The starting design is a 114-residue nanobody aimed at a TetR family transcriptional regulator C-terminal domain-containing protein from an unclassified Pseudomonas. Every complex here is a predicted structure, and each effect on binding is judged from that prediction rather than measured.

Target sequence, possibly a single domain: MRHDDVRNTLVDILAEWALPFAQLVREGVASGEFRAGLDPDATARFLINALQGSVLRGKVDRTTEPFDDFLALAATLLRADA

Starting nanobody: QVQLVESGGGLVQVGGSLRLSCVVSGSSFLLSAIGWYRQAPGKRREMVADIFAPGIIFYAGSVKGRFTISRDNAKKTSYLQMNNVKPEDTGVYYCRLKTADRYWGQGTQVTVSS

A model of the two together, with the target as the first chain:
């Protein structure tokens, strides 16, 4: 598949998920599942970028390992300390 | 510790509908992938549907358009709405939660009869 097709798909994903990811971060902070003080917009941008990179890499390498890594590391980054 | 409790399985006629539920306890839920897998006798367990917060959804081709997965984060629950069921949908349906680790429910039997 051509580079332009891949870029257009990634742009569509970024535009579609910006608000839902920010709302997810706000929900996690409010409930105590995520640590206090997270910036919802900045955190959402980071999560979306990391997710898209892991999905793209997983498609290229035909493995779920990058997505598994994303889940584990994002959980650690966001987790409220017990 | 982490528990996944499935419910809603049973006998359903061809063309009918059934709703499965999976309630998660003992784990964080917001940043997780939760999904449904099924295993027919003599076959490998296969993915049916998977949903990642905030609503990124994948379906197996054989169920797309007929099954709908959803999640309720407040209740830590995933639902699988099975519509227009077919004999090939018969099997044990397992709930799976993926966080840093992978967790499975005990499975619930779905039997499609004519």
């Amino acid at each position: 598949m051509r580079h332009d097709d891949v870029r257009n798909t990634l742009v569509d994903i970024l535009a579609e998920w910006a608000l839902p990811f920010a709302q997810l971060v706000r929900e996690g902070v409010a409930s105590g599942e995520f640590r206090a003080g997270l910036d919802p917009d900045a955190t959402a941008r980071f999560l979306i970028n990391a997710l898209q990179g892991s999905v793209l890499r997983g498609k290229v390498d035909r493995t779920t390992e990058p997505f598994d890594d994303f889940l584990a590391l994002a959980a650690t980054l966001l987790r409220a300390d017990a | 510790q982490v528990q996944l409790v499935e419910s809603g399985g049973g006998l359903v006629q061809v063309g009918g509908s059934l709703r499965l539920s999976c309630v998660v306890s003992g784990s964080s839920f917001l940043l997780s992938a939760i999904g449904w897998y099924r295993q027919a006798p003599g076959k490998r367990r296969e993915m049916v549907a998977d949903i990642f917060a905030p609503g990124i959804i994948f379906y197996a081709g054989s169920v797309k358009g007929r099954f709908t997965i959803s999640r309720d984060n407040a209740k830590k629950t995933s639902y699988l709405q099975m519509n227009n069921v077919k004999p090939e949908d018969t099997g044990v349906y397992y709930c799976r939660l993926k966080t840093a680790d992978r967790y499975w429910g005990q499975g619930t039997q779905v039997t499609v009869s004519s």

With residues numbered sequentially along each chain, the nanobody sits on a mostly helical, hydrophobic surface. CDR1 meets the target's Glu33 and Phe34 loop and nearby helices, CDR2 covers a patch including target Trp17, Phe21 and Phe70, and CDR3 reaches target Asp68, Leu71 and Ala72. Each mutant is built on the baseline, the best design so far, and its swaps carry forward only if it ranks better.

## Glutamate at 29

What does F29E do, given that binder Phe29 holds target Glu33 only through a backbone hydrogen bond? The mutant scores far below the baseline, and no reliable complex is predicted. Repulsion between the glutamates is conceivable, but so is the loss of a ring that supports CDR1.

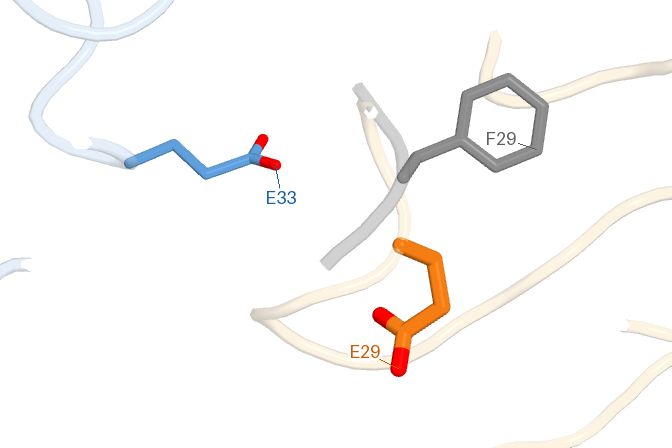
F29E laid onto the baseline pose near target Glu33, with the old side chain gray, the new one orange and the target blue. Here and below, any dashes link polar atoms that lie close in one sampled model; only those that persist from model to model count as bonds in the text.

## Three swaps in CDR1

How does F29N/L31V/A33Q fare, where the binder's Phe29 bonds to target Glu33, Leu31 touches target Ala74 and Ala33 touches target Phe67? It ranks far worse, with no trustworthy placement. A polar glutamine may suit Phe67 poorly, though the mutant also loses Phe29 and the effects cannot be separated.

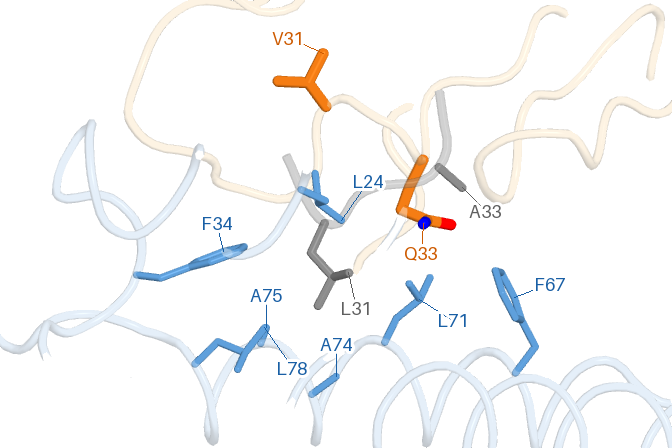
L31V and A33Q laid onto the baseline pose, with target Phe34, Phe67, Leu71 and Ala74.

## Glycine and two serines

What comes of L30G/G55S/R102S? Binder Leu30 lies against target Leu24, Glu27, Glu33 and Phe34, and its backbone bonds to Glu33. Binder Gly55 grazes target Trp17, while Arg102 has no lasting contact.

The mutant underperforms in silico, and the pose shifts. Gly30 and Ser102 make no stable contact, while Ser55 meets target Asp12 and hydrogen-bonds to Glu16. Binder Phe52 leaves target Phe70, and binder Asp50 comes close to the like-charged target Asp68. Losing the leucine plausibly removes an anchor.

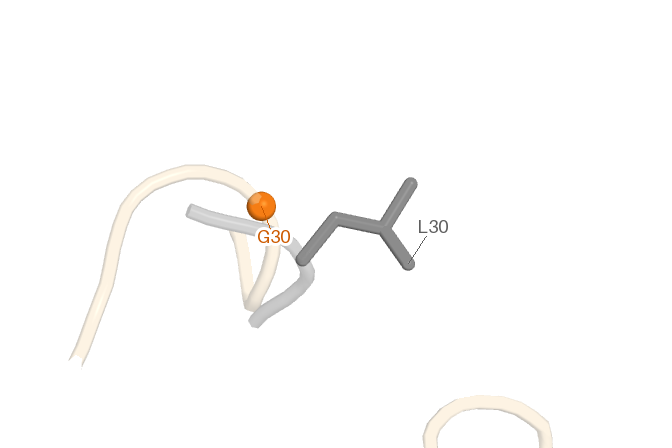
L30G with the old binder laid onto the new pose, where no target residue is close enough to draw.

## Valine at 33

What happens with A33V, at the small binder residue facing target Phe67? This mutant ranks better and becomes the baseline. Val33 still touches Phe67, and its two extra methyl groups probably fill the space beside the ring more snugly. Binder Lys98 loses some packing against target Asp68, although the two form a salt bridge in this baseline.

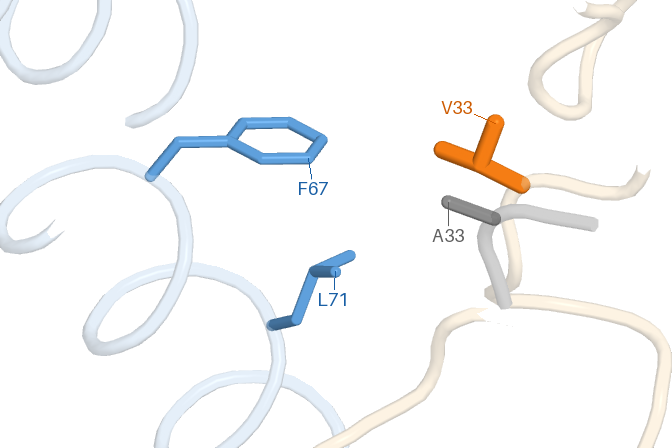
A33V beside target Phe67 and Leu71.

## Glycine with aspartate

How does L30G/G55D compare, replacing the binder leucine that spans target Leu24, Glu27, Glu33 and Phe34 and the glycine that skims target Trp17? It scores far below the baseline and yields no dependable pose. The missing leucine is again a suspect, and aspartate may add an unwelcome charge near the tryptophan.

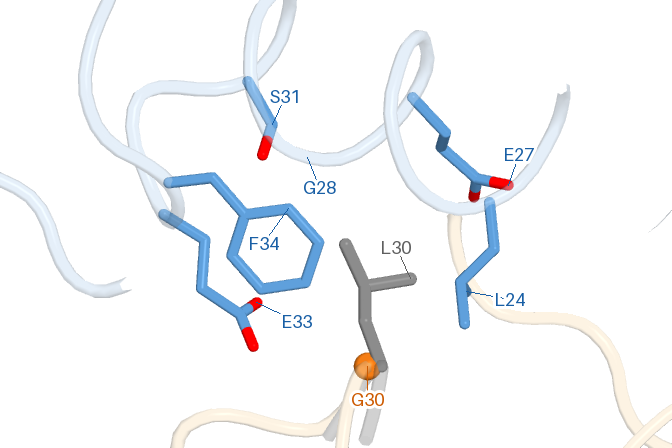
L30G laid onto the baseline pose among target Leu24, Glu27, Glu33 and Phe34.

## More bulk at 33 and 53

What follows from V33L/A53F, when binder Val33 rests on target Phe67 and binder Ala53 on target Leu24? The mutant ranks far worse. Leu33 keeps Phe67, Phe53 meets target Phe21 instead of Leu24, and binder Pro54 loses target Trp17. One or both new side chains may be too large for a close fit.

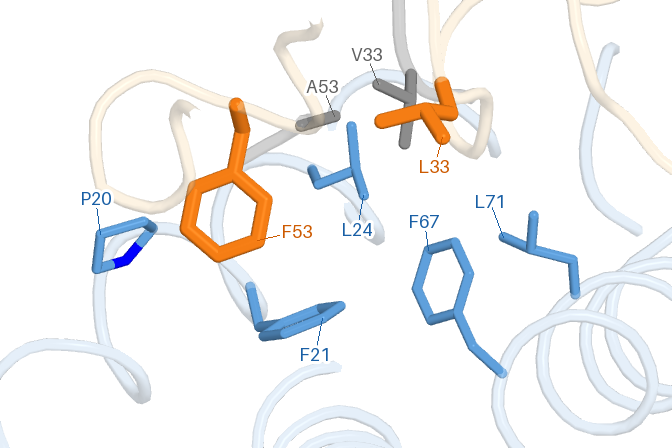
V33L and A53F with target Pro20, Phe21, Leu24 and Phe67.

## Alanine and arginine

Where does P54A/K98R land? Binder Pro54 touches target Trp17, Pro20 and Phe21, while binder Lys98 pairs with target Asp68 and leans on Leu71.

It ranks worse than the baseline. Ala54 retains Pro20 and Phe21 but not Trp17, and Arg98 keeps the salt bridge while trading Leu71 for Phe67. The cost may lie in either lost contact, or in a CDR2 loop loosened without proline.

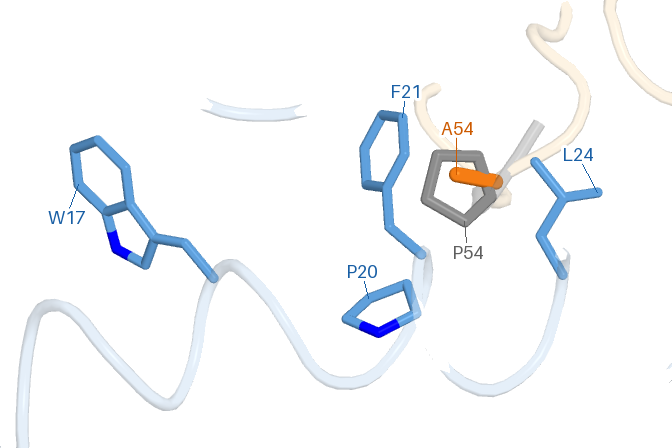
P54A facing target Trp17, Pro20, Phe21 and Leu24.

## Lysine at 29

What about F29K, a positive charge at the binder position whose backbone bonds to target Glu33? The mutant underperforms badly in silico, with no credible complex. Since both charges fare poorly, repulsion alone is an inadequate explanation. The phenylalanine may help shape the loop, though its target contacts do not show this.

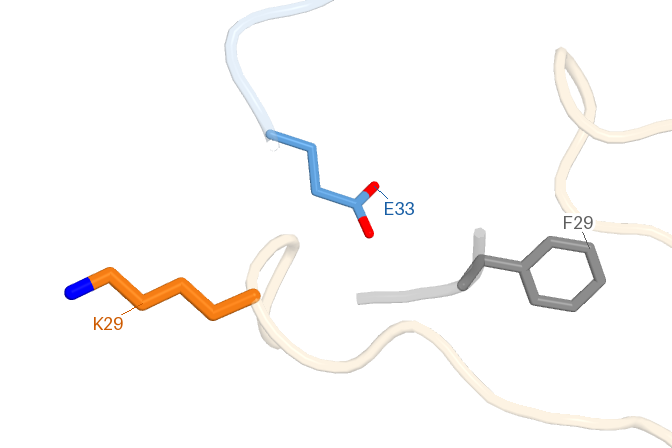
F29K laid onto the baseline pose near target Glu33.

## Swaps across CDR2 and CDR3

How does P54L/K98L/A100R perform? In the binder, Pro54 meets target Trp17, Pro20 and Phe21, Lys98 meets target Asp68 and Leu71, and Ala100 meets target Ala72.

It scores far below the baseline, and its placement is uncertain. Leucine cannot form the salt bridge to Asp68, and arginine may crowd the spot opposite Ala72, but no single swap can be blamed.

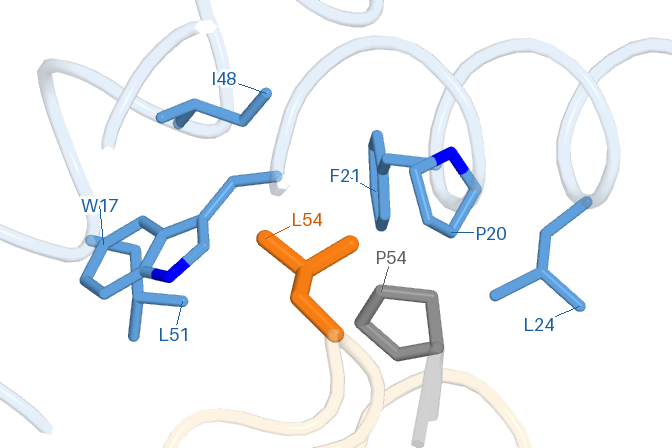
P54L with target Trp17, Pro20, Phe21 and Leu51.

## Two glycines and an aspartate

What is the effect of L30G/A53G/G55D? Binder Leu30 and Ala53 both touch target Leu24, with Leu30 also reaching target Glu27, Glu33 and Phe34, and binder Gly55 brushes target Trp17.

The ranking is far worse, again without a reliable pose. Both glycines strip away hydrophobic surface, but L30G/G55D already fares very poorly, so little is learned about A53G.

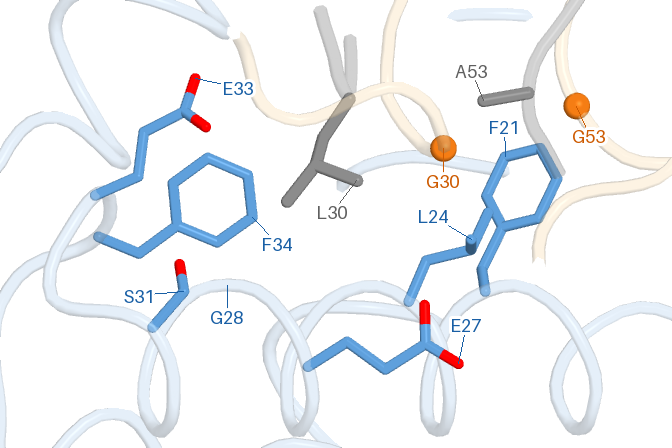
L30G and A53G with target Phe21, Leu24, Glu33 and Phe34.

## Isoleucine, valine and serine

What does L31I/A53V/F58S bring, where binder Leu31 touches target Ala74, Ala53 touches target Leu24 and Phe58 has no regular partner? It outperforms the baseline in silico, and all three swaps carry forward.

Ile31 reaches target Phe34, Leu71 and Ala75, Val53 meets target Pro20 and Phe21, and Ser58 makes no steady contact. Framework Asn73 gains a hydrogen bond to target Glu27, while binder Leu30, Phe52 and Pro54 lose target Glu27, Leu71 and Trp17, respectively. Compact branched side chains seem to fit this surface, although the credit cannot be divided.

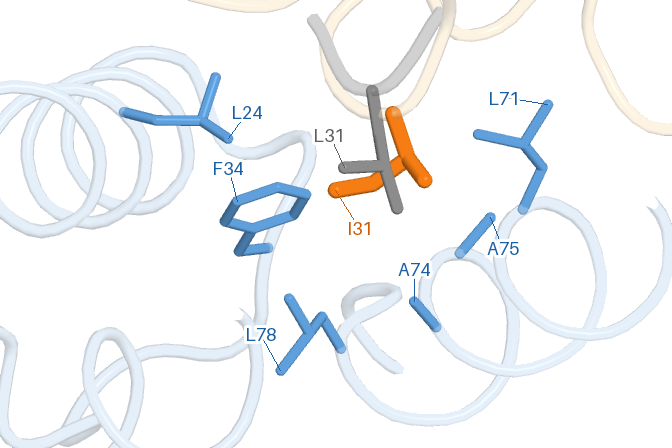
L31I among target Phe34, Leu71, Ala74 and Ala75.

## Leucine at 56

Does I56L matter, given that binder Ile56 lies on target Trp17 and Phe21? The mutant ranks about level with the baseline and is not kept. Leu56 touches the same two rings, and binder Phe52 regains target Leu71. The exact branching at 56 appears unimportant.

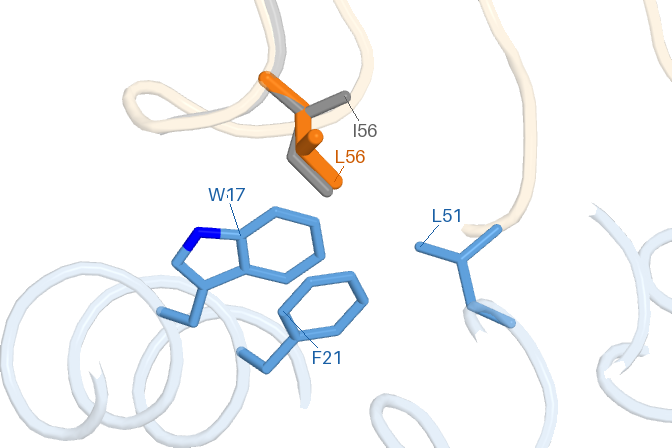
I56L beside target Trp17, Phe21 and Leu51.

## Two histidines and an asparagine

How does F29H/L30H/A100N turn out? Binder Phe29 and Leu30 make backbone bonds to target Glu33, Leu30 also contacts target Leu24 and Phe34, and binder Ala100 touches target Ala72.

It ranks far worse, and the prediction settles on no convincing pose. All three replacements are more polar, which probably suits the hydrophobic contacts poorly, and Phe29 is lost once more.

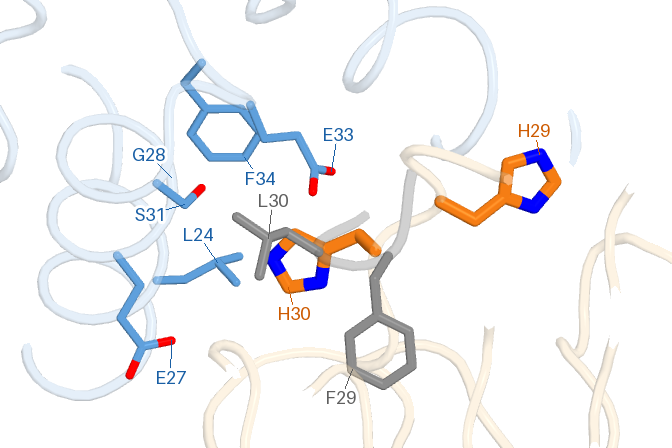
F29H and L30H laid onto the baseline pose near target Leu24, Glu33 and Phe34.

## Valine at 56

What changes with I56V, which shortens the binder side chain on target Trp17 and Phe21? It scores on a par with the baseline, so Ile56 stays. Val56 still reaches both rings, although binder Phe52 loses target Leu51. This site seems to accept some variation in aliphatic size.

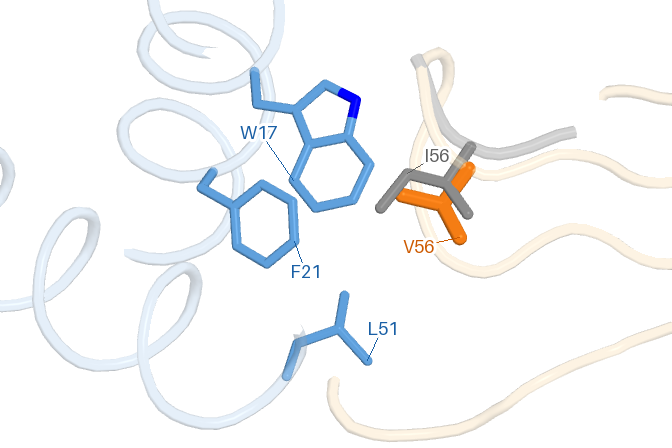
I56V next to target Trp17, Phe21 and Leu51.

## Threonine at 57

Does I57T make a difference, at a binder residue with no persistent target contact? The ranking is essentially unchanged, and the swap is dropped. Thr57 also stays clear of the target, which likely explains why its polarity matters little.

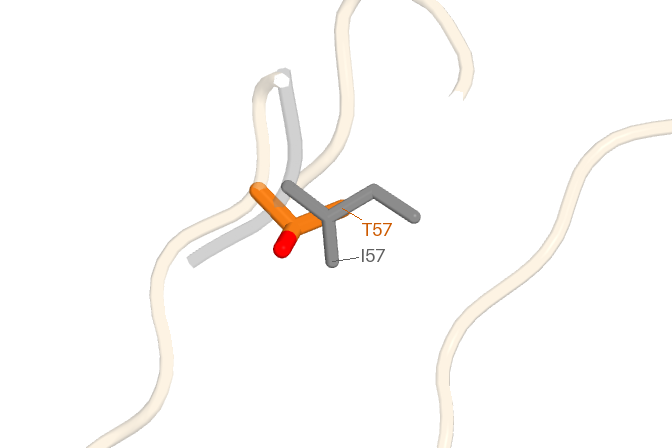
I57T, with no target residue near enough to draw.

## Proline and methionine

What results from S28P/L30M, where binder Ser28 touches target Glu33 and binder Leu30 contacts target Leu24, Glu33 and Phe34? The mutant scores above the baseline and replaces it.

Pro28 only grazes Glu33. Met30 keeps the leucine's contacts and backbone bond, and adds target Glu27 and Gly28. Its longer, flexible chain may follow the surface better, and proline may steady CDR1, but neither swap is tested alone.

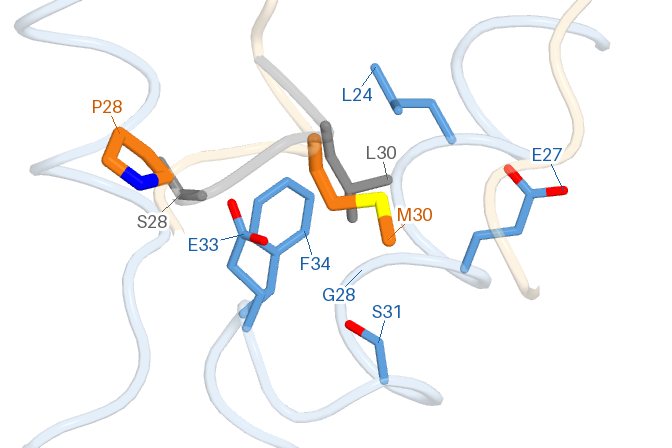
S28P and L30M with target Leu24, Glu27, Gly28, Glu33 and Phe34.

## Aspartate and two leucines

How does P28D/I31L/T99L do? Binder Pro28 and Thr99 lightly touch target Glu33 and Leu71, respectively, while binder Ile31 contacts target Phe34, Leu71, Ala74 and Ala75.

It underperforms by a wide margin in silico. Asp28 forms a salt bridge with target Arg79 but sits against the like-charged Glu33. Leu31 loses Leu71 and Ala75, and Leu99 still only skims Leu71. Binder Val53 and Ala100 also lose target Leu24 and Ala72. Repulsion and looser packing probably outweigh the new bridge.

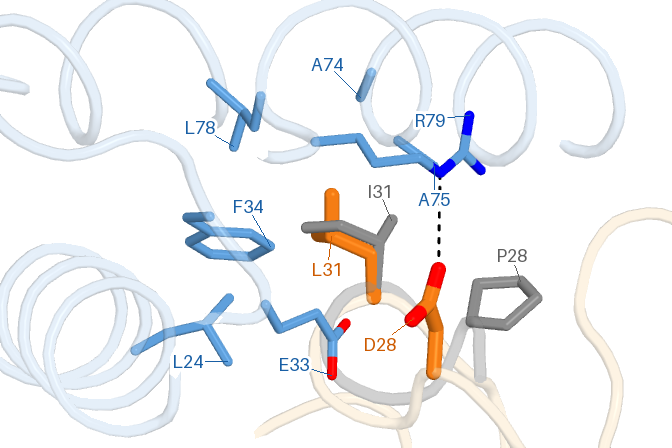
P28D and I31L with target Glu33, Phe34, Ala74, Ala75 and Arg79.

## The resulting design

The best design carries S28P/L30M/L31I/A33V/A53V/F58S and ranks far better than the start, with a confidently predicted interface.

Final sequence: QVQLVESGGGLVQVGGSLRLSCVVSGSPFMISVIGWYRQAPGKRREMVADIFVPGIISYAGSVKGRFTISRDNAKKTSYLQMNNVKPEDTGVYYCRLKTADRYWGQGTQVTVSS

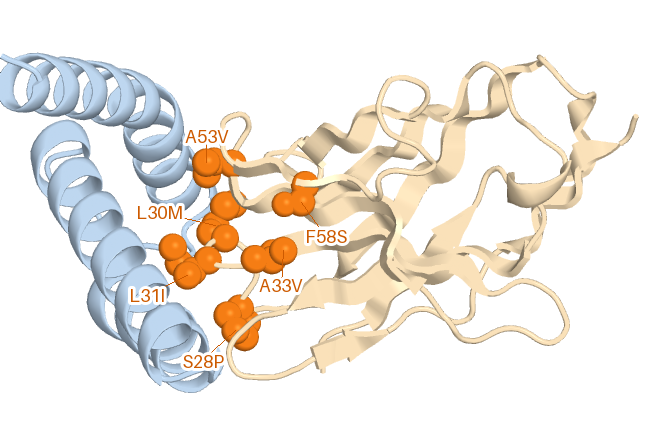
The final complex, with the target pale blue, the binder pale orange and side chains that differ from the start as orange spheres.

## What this target wants

The predictions favor well-fitted hydrophobic side chains. In CDR1, that means methionine at 30 against target Leu24 and Phe34, isoleucine at 31 toward target Leu71 and Ala75, and valine at 33 on target Phe67. Only the valine's benefit is shown in isolation. In CDR2, Phe52, Val53 and a medium aliphatic residue at 56 surround target Phe21, while position 57 tolerates threonine.

The modelled polar links are the backbones of binder residues 29 and 30 to target Glu33, binder Asn73 to target Glu27, and binder Lys98 to target Asp68. The predictions also favor keeping the binder's Phe29, Pro54 and small Ala100. They disfavor charge at 29 and, on the evidence of combined swaps, glycine at 30, extra bulk at 33 and 53 together, and aspartate at 28 or 55.